# Side-chain changes in a minibinder against a DUF4440 domain-containing protein

The target was a DUF4440 domain-containing protein from Acidobacteriota.

Target sequence: MATGPGPATEANSFVQRLSQFFPDATPVRIPVRLTGKTISGKPFSERTTIEFGTAREVIFASHLPLEFADTLRLENADGSLSEDVSVVAIHYFDGNTTAVAARFKGEVANWIVKG

Starting binder sequence: SMKRELNEYIEEVGEKFELSEEIIEALKELVDDSVDEGEKREPSEEEKRRFIAQMKFTIYAIGDLRWRRNQ

Folding the sequences together gives this model.
């Protein structure tokens, strides 16, 4: 019986639609924690999953009120991915979820597991 | 309206960055859906202005990224 949360396809659909504008975007599924501060300095944290990536960008759904140019720390579970990113694109605001693309601020080698 | 303003901006960005009609139409569809979803929340005028600004930044960033990747 499927009693868990409803399908996440709506959030995935919004993220997928945003990814079409990023050349070479590749589907991935990398659980991460986002941390940072708002413009007013209020700290925030959220767990999400990177759904698409390029060599320089990550694309995910978020419930945070992120804005263009906001800076975030993005970390996976074992710390092998631990990088600062800045928001470069925001799509769709359904009151709870936005699709976000963010770009690594520094050099990140081979962060995507190919395929 | 928010849709008209953003659609006009997409045309400006499309011309500036030589975007294909396919990409321009995809941007318009993305914007139309975002506006429709946002309006369900009955946003204040301040919230509408912030939404429009964020979408314009997104549109511009996408246009610029695609142009630079075509260099």
């Amino acid at each position: 019986m499927a009693t868990g949360p409803g399908p996440a396809t709506e959030a995935n659909s919004f993220v997928q639609r945003l990814s079409q504008f990023f050349p070479d975007a590749t589907p991935v599924r990398i659980p991460v924690r986002l941390t940072g501060k708002t413009i007013s300095g209020k700290p925030f944290s959220e767990r999400t999953t990177i759904e698409f990536g390029t060599a320089r960008e990550v694309i995910f759904a978020s419930h945070l009120p992120l804005e263009f140019a906001d800076t975030l720390r993005l970390e996976n579970a074992d710390g092998s991915l631990s990088e600062d990113v800045s928001v470069v694109a925001i799509h769709y605001f359904d009151g709870n979820t936005t699709a976000v693309a963010a770009r690594f601020k520094g050099e990140v080698a081979n962060w995507i597991v190919k395929g | 309206s928010m849709k008209r303003e953003l659609n006009e901006y997409i045309e400006e960005v499309g011309e500036k960055f030589e975007l294909s009609e396919e990409i321009i139409e995809a941007l318009k569809e993305l914007v139309d859906d975002s506006v429709d979803e946002g309006e369900k929340r009955e946003p204040s005028e301040e919230e509408k202005r912030r939404f429009i600004a964020q979408m314009k930044f997104t549109i511009y960033a996408i246009g610029d990224l695609r142009w630079r990747r075509n260099q």

All structures and binding outcomes here were predicted by a model, and none was measured in an experiment.

## 1. Position 26

The first mutant had isoleucine in place of Ala26, which lay in the binder's second helix against the target's Phe21. It ranked lower than the starting design. The model could not place it reliably on the target; perhaps a branched side chain needed more room than Phe21 left.

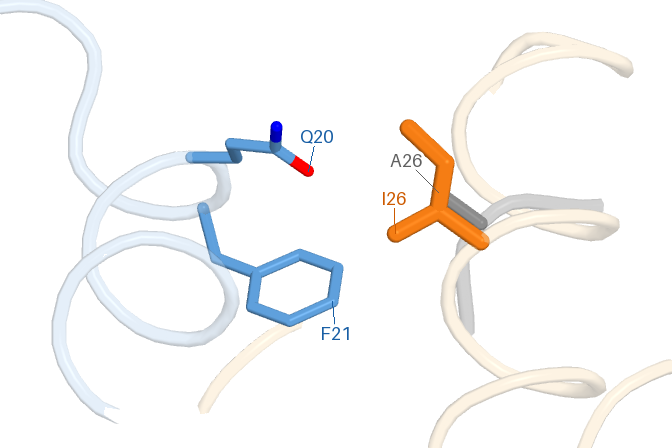
Isoleucine in place of Ala26 near target Gln20 and Phe21, with the old side chain gray, the new one orange and target residues blue. The close-ups each come from a single predicted structure, whose polar contacts are dashed; the text goes by what most predictions agree on, which may be fewer bonds.

## 2. Position 54

Lysine went in place of Gln54, a third-helix residue that rested against target Glu67 and hydrogen-bonded to the backbone of target Phe68. Predicted affinity fell sharply. No dependable complex emerged. Although lysine might have paired with Glu67, it was probably a poor substitute for an amide beside that backbone.

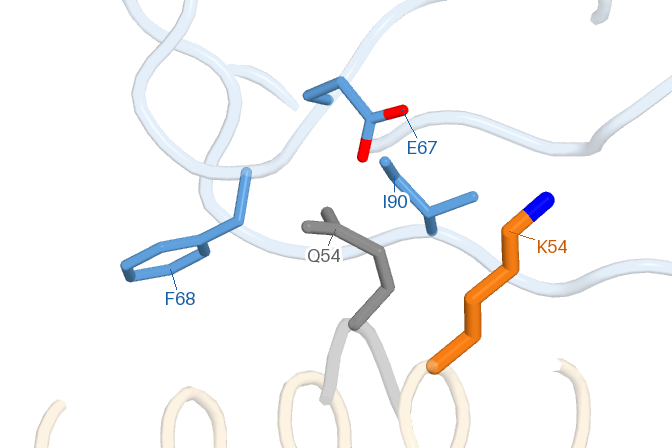
Lysine in place of Gln54, with target Glu67, Phe68 and Ile90.

## 3. Positions 37 and 62

This mutant combined asparagine in place of Glu37, which touched target Phe93 and Asp94 from the second helix, with tryptophan in place of Ile62, which met target Phe21 from the third. It scored far below the starting design. Its position on the target was uncertain. The bulky tryptophan may have crowded Phe21, but this pair alone could not show which mutation was responsible.

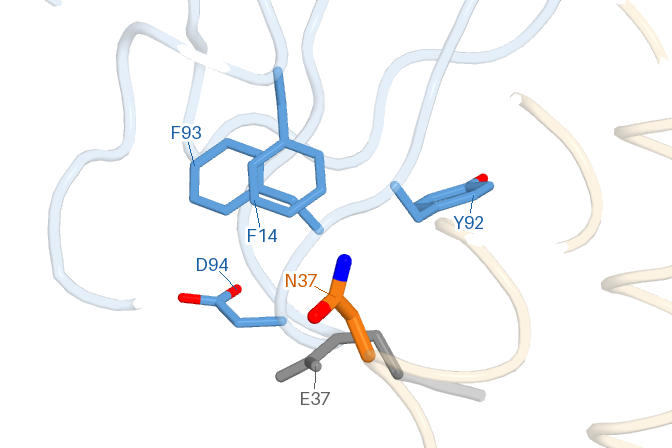
Asparagine in place of Glu37, with target Phe14, Tyr92, Phe93 and Asp94.

## 4. Position 37

Next came asparagine in place of Glu37 alone, again changing the neighbor of target Phe93 and Asp94. The mutant ranked higher and became the best design so far. Asn37 only grazed those residues, while binder Met55 gained contact with target Tyr92 and binder Ile23 lost contact with target Phe21. Removing a negative charge beside Asp94 plausibly helped. The result also pointed to tryptophan as the previous mutant's problem.

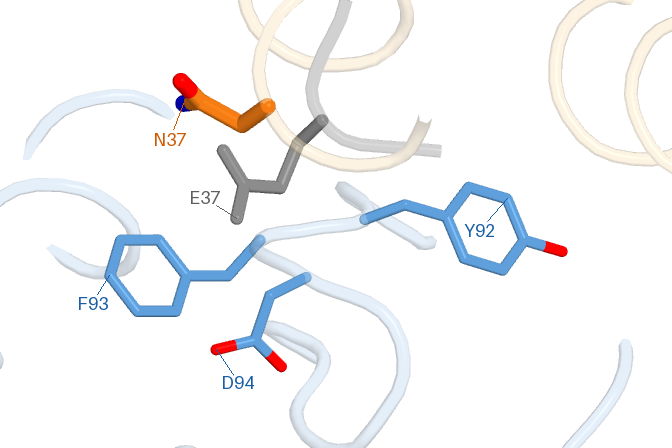
Asparagine in place of Glu37, beside target Tyr92, Phe93 and Asp94.

## 5. Position 30

With Asn37 carried forward, arginine was put in place of Leu30, a second-helix residue nestled against target Phe21 and His91. The mutation was computed to be strongly unfavorable. The model found no convincing arrangement, possibly because a charged group is costly to bury against these rings.

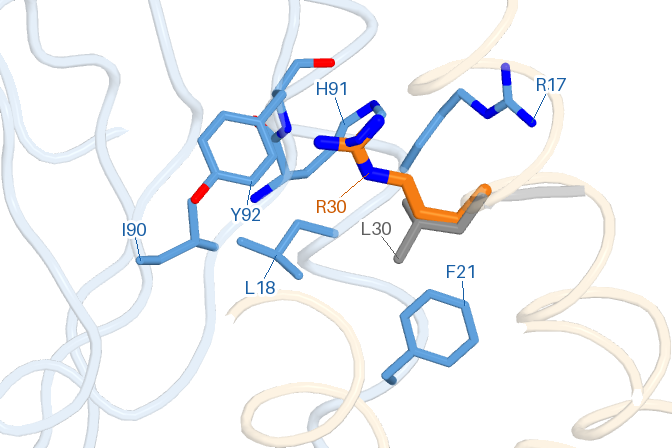
Arginine in place of Leu30, overlaid on the earlier design's pose near target Arg17, Phe21 and His91.

## 6. Positions 50 and 58

The third helix received tyrosine in place of Arg50 and glycine in place of Thr58. Arg50 had formed a salt bridge with target Glu67, while Thr58 had touched target Ala89 and hydrogen-bonded to the backbone of target Ile90. This mutant ranked far lower than the best design so far. Its contacts could not be trusted. Losing either polar interaction, or loosening the helix with glycine, could have been responsible.

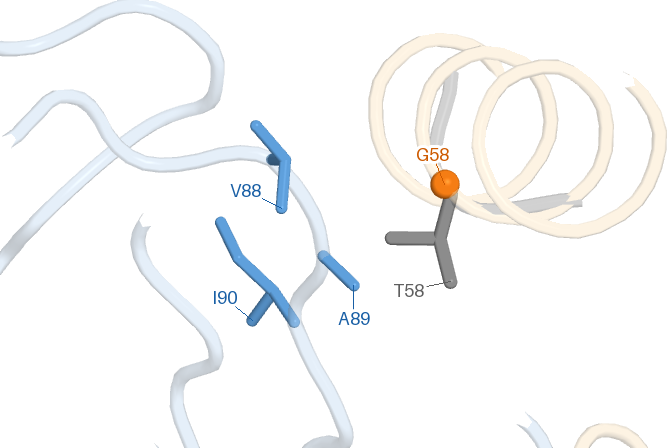
Glycine in place of Thr58, overlaid on the earlier design's pose near target Val88, Ala89 and Ile90.

## 7. Positions 30 and 54

Isoleucine in place of Leu30 accompanied phenylalanine in place of Gln54. The leucine had touched target Phe21 and His91, and the glutamine had engaged target Glu67, Tyr92 and the Phe68 backbone. Predicted affinity fell steeply, and no reliable binding geometry was found. Isoleucine branches closer to the backbone than leucine, and phenylalanine cannot make an amide's hydrogen bonds, so either change may have mattered.

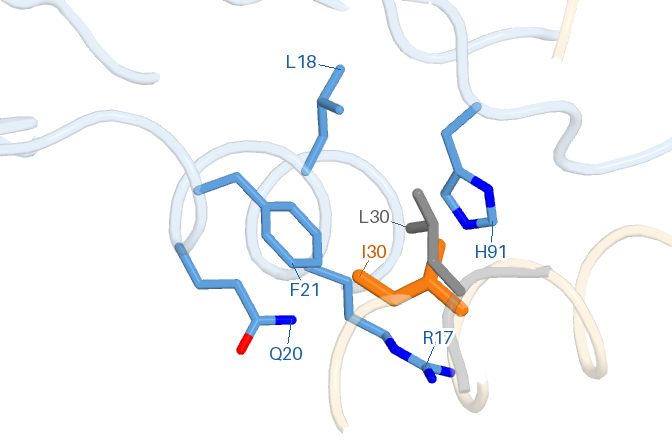
Isoleucine in place of Leu30, overlaid on the earlier design's pose near target Leu18, Phe21 and His91.

## 8. Positions 34 and 58

Leucine went in place of both Ser34 and Thr58. From the second helix, Ser34 had hydrogen-bonded to target His91 and the Tyr92 backbone; Thr58 had bonded to the target's Ile90 backbone. The pair scored far below the best design so far. The model left its placement unresolved. Both mutations swapped a small hydroxyl-bearing residue for a larger hydrocarbon, probably spoiling a close approach to this target strand.

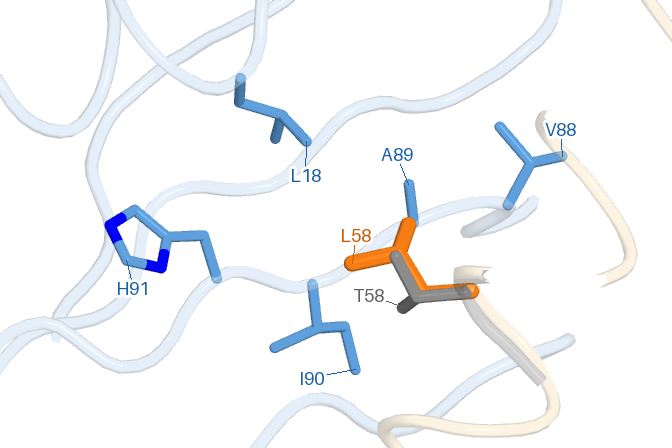
Leucine in place of Thr58, overlaid on the earlier design's pose near target Ala89, Ile90 and His91.

## 9. Position 54

Asparagine in place of Gln54 shortened the side chain that met target Glu67, Tyr92 and the Phe68 backbone. Predicted affinity rose, and the mutation was kept. Asn54 preserved the Glu67 contact and the backbone hydrogen bond, and now lay against target Ile90. Binder Ile23 also regained contact with target Phe21. The shorter amide may have made the same bond with less flexibility to give up.

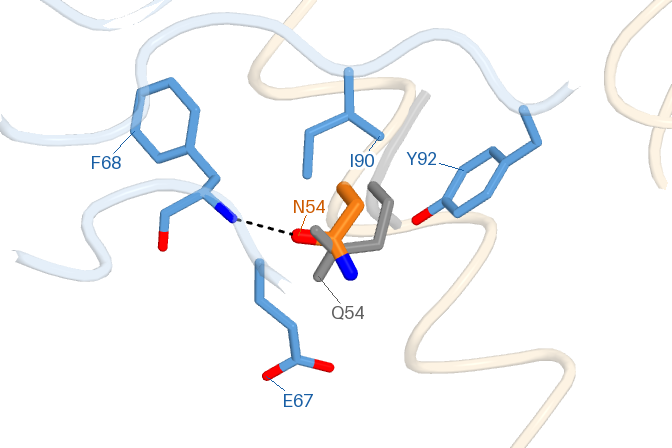
Asparagine in place of Gln54, with target Glu67, Phe68, Ile90 and Tyr92.

## 10. Position 61

Tyrosine was put in place of Ala61, a third-helix residue that only brushed target Phe68 and Val88. The mutant scored above the best design so far and replaced it. Tyr61 pressed against target Phe22 and Val88 and hydrogen-bonded to target Glu57 and Arg103. Meanwhile, binder Arg69 switched its salt bridge from target Glu57 to Asp24. Tyrosine seemed to suit a site with hydrophobic room for a ring and charged partners for a hydroxyl.

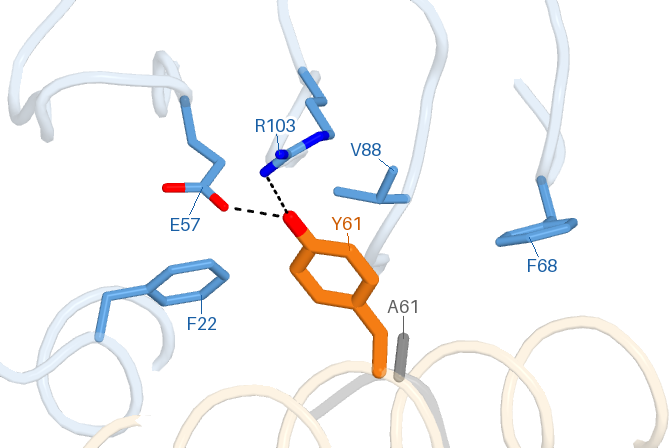
Tyrosine in place of Ala61, among target Phe22, Glu57, Phe68, Val88 and Arg103.

## 11. Position 23

This mutant carried tryptophan in place of Ile23, a second-helix residue by then in only marginal contact with target Phe21. It ranked about the same, and Ile23 stayed. Trp23 leaned on Phe21 and binder Tyr61 settled against target Arg103, but binder Arg66 lost its hydrogen bond to the Phe21 backbone. The gains and the loss may have offset each other.

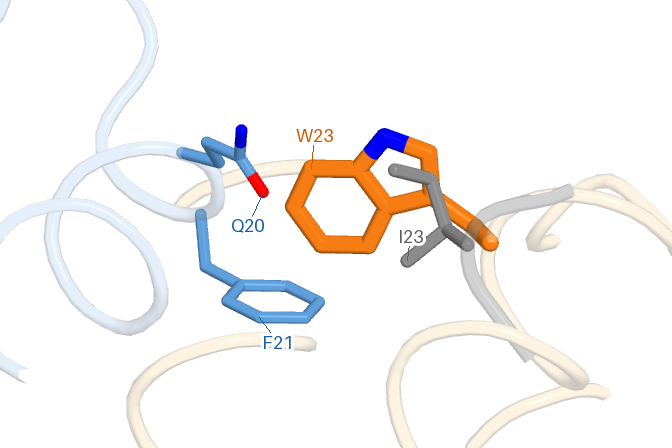
Tryptophan in place of Ile23, near target Gln20 and Phe21.

## 12. Positions 54 and 69

Phenylalanine in place of Asn54 was paired with lysine in place of Arg69, late in the third helix. Asn54 had contacted target Glu67, Ile90 and the Phe68 backbone; Arg69 had touched target Pro23 and paired with Asp24. The combination was computed to be unfavorable. Phe54 still touched Glu67 and Ile90 but lacked the backbone hydrogen bond, while Lys69 kept the salt bridge and lost Pro23. A preference for an amide at 54 would fit every mutant there, although lysine's share was not isolated.

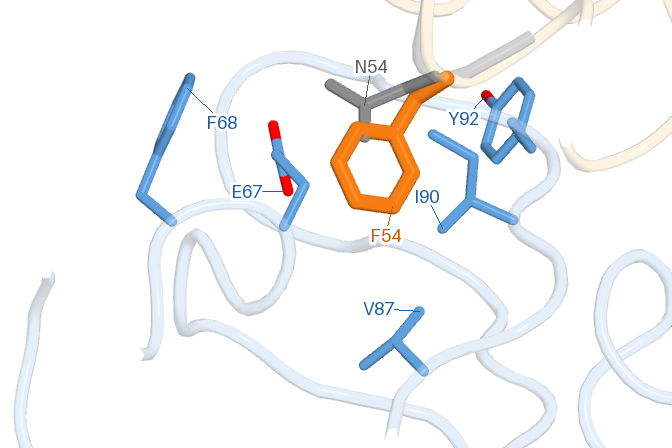
Phenylalanine in place of Asn54, with target Glu67, Phe68, Ile90 and Tyr92.

## 13. Position 66

Glutamine went in place of Arg66, which reached from the third helix to touch target Pro23 and hydrogen-bond to the Phe21 backbone. Predicted affinity was essentially unchanged, and the mutation was not kept. Gln66 retained the hydrogen bond without touching Pro23, suggesting that neither that contact nor the positive charge contributed much.

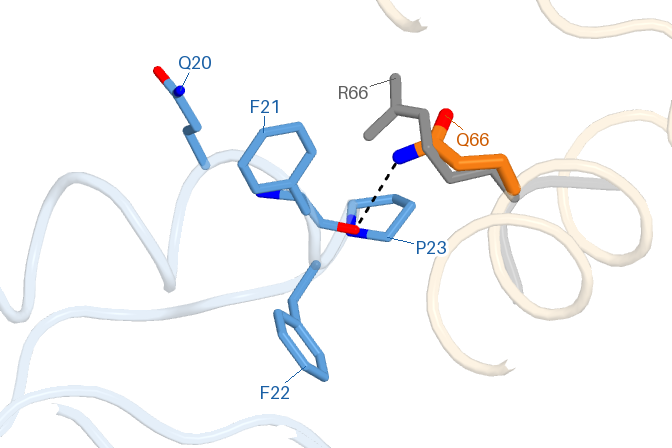
Glutamine in place of Arg66, beside target Phe21, Phe22 and Pro23.

## 14. Position 29

Valine in place of Glu29 altered a second-helix residue that scarcely reached target Arg17. The mutant scored about level with the best design so far, so Glu29 remained. Val29 made no lasting contact with the target, as might be expected at the edge of an interface.

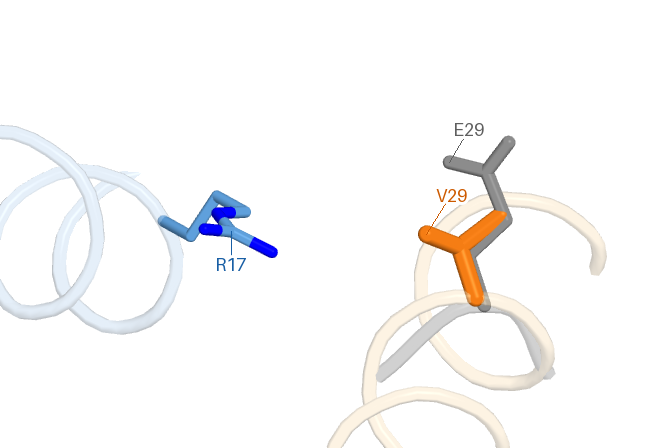
Valine in place of Glu29, with target Arg17.

## 15. Positions 57 and 66

The third helix received glycine in place of Phe57, which had rested on target Phe68, and isoleucine in place of Arg66, the partner of target Phe21 and Pro23. Together they were computed to be favorable, and both were carried forward. Gly57 only skimmed target Phe68 and Val88, Ile66 hardly met Phe21, and binder Tyr61 gained packing against target Arg103. These mostly diminished contacts did not explain the improvement.

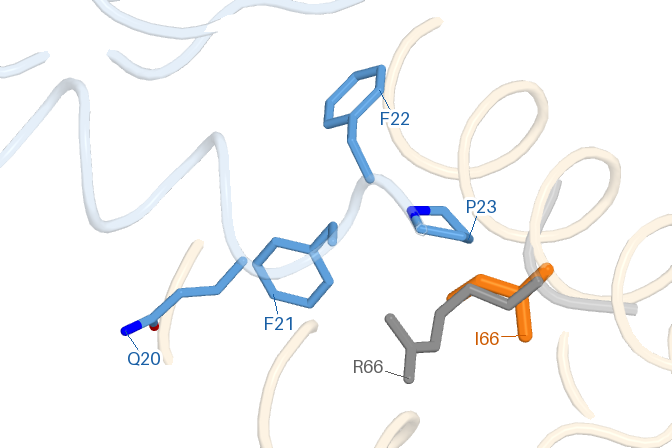
Isoleucine in place of Arg66, near target Phe21, Phe22 and Pro23.

## 16. Positions 38 and 69

Phenylalanine went in place of Gly38, a second-helix residue with no persistent target contact, and alanine in place of Arg69, which touched target Pro23 and formed a salt bridge with Asp24. The mutant ranked higher, and both mutations were kept. Phe38 lay against target Tyr92, while Ala69 touched Pro23 without the salt bridge. Binder Leu30 and Asn37 gained packing against target Arg17 and Tyr92, respectively, and binder Arg41 took over from Asn37 in hydrogen-bonding to the target's Phe93 backbone. Aromatic packing may have helped, but neither mutation was tested alone.

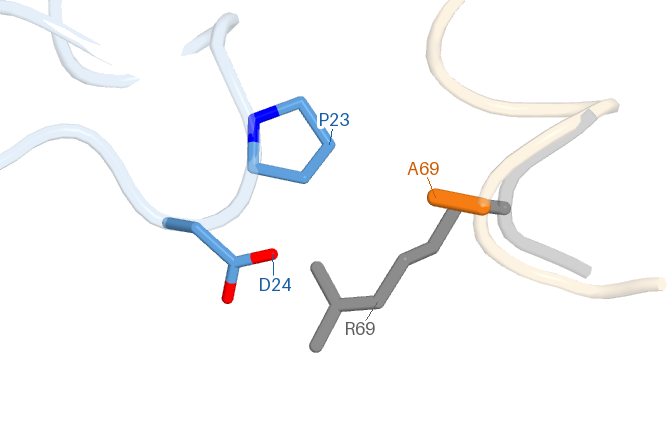
Alanine in place of Arg69, with target Pro23 and Asp24.

## The best design and what the target favored

Mutant 16 was the best overall and ranked far higher than the starting design, with a confidently predicted interface. It differed from the start by Asn37, Phe38, Asn54, Gly57, Tyr61, Ile66 and Ala69.

Final binder sequence: SMKRELNEYIEEVGEKFELSEEIIEALKELVDDSVDNFEKREPSEEEKRRFIANMKGTIYYIGDLIWRANQ

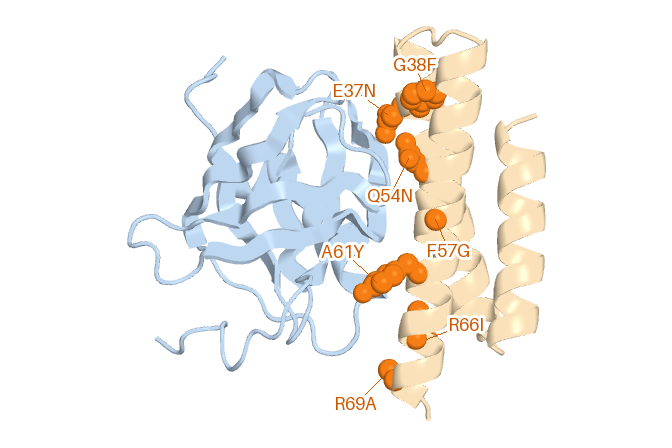
The whole final complex, with the target pale blue, the binder pale orange and side chains that differ from the start as orange spheres.

The predictions favored a hydrophobic binder surface of Ala26, Leu27, Leu30, Ile62 and Leu65 around the target's Phe21 and Phe22. Along the target strand from Ile90 to Tyr92, they favored keeping the small hydrogen-bonding residues Ser34 and Thr58, with binder Phe38, Phe51 and Met55 covering Tyr92. Salt bridges persisted from binder Asp33 to target Arg17 and from binder Arg50 to target Glu67.

Single mutations gave the clearest preferences in the binder: neutral asparagine over glutamate at 37, a short amide at 54, and tyrosine at 61 for both packing and hydrogen bonds. Positions 23, 29 and 66 appeared tolerant. The predictions argued against isoleucine at 26, arginine at 30, lysine at 54 and, by inference, tryptophan at 62. On the less direct evidence of paired mutations, they also discouraged phenylalanine at 54 and giving up the hydroxyls at 34 and 58.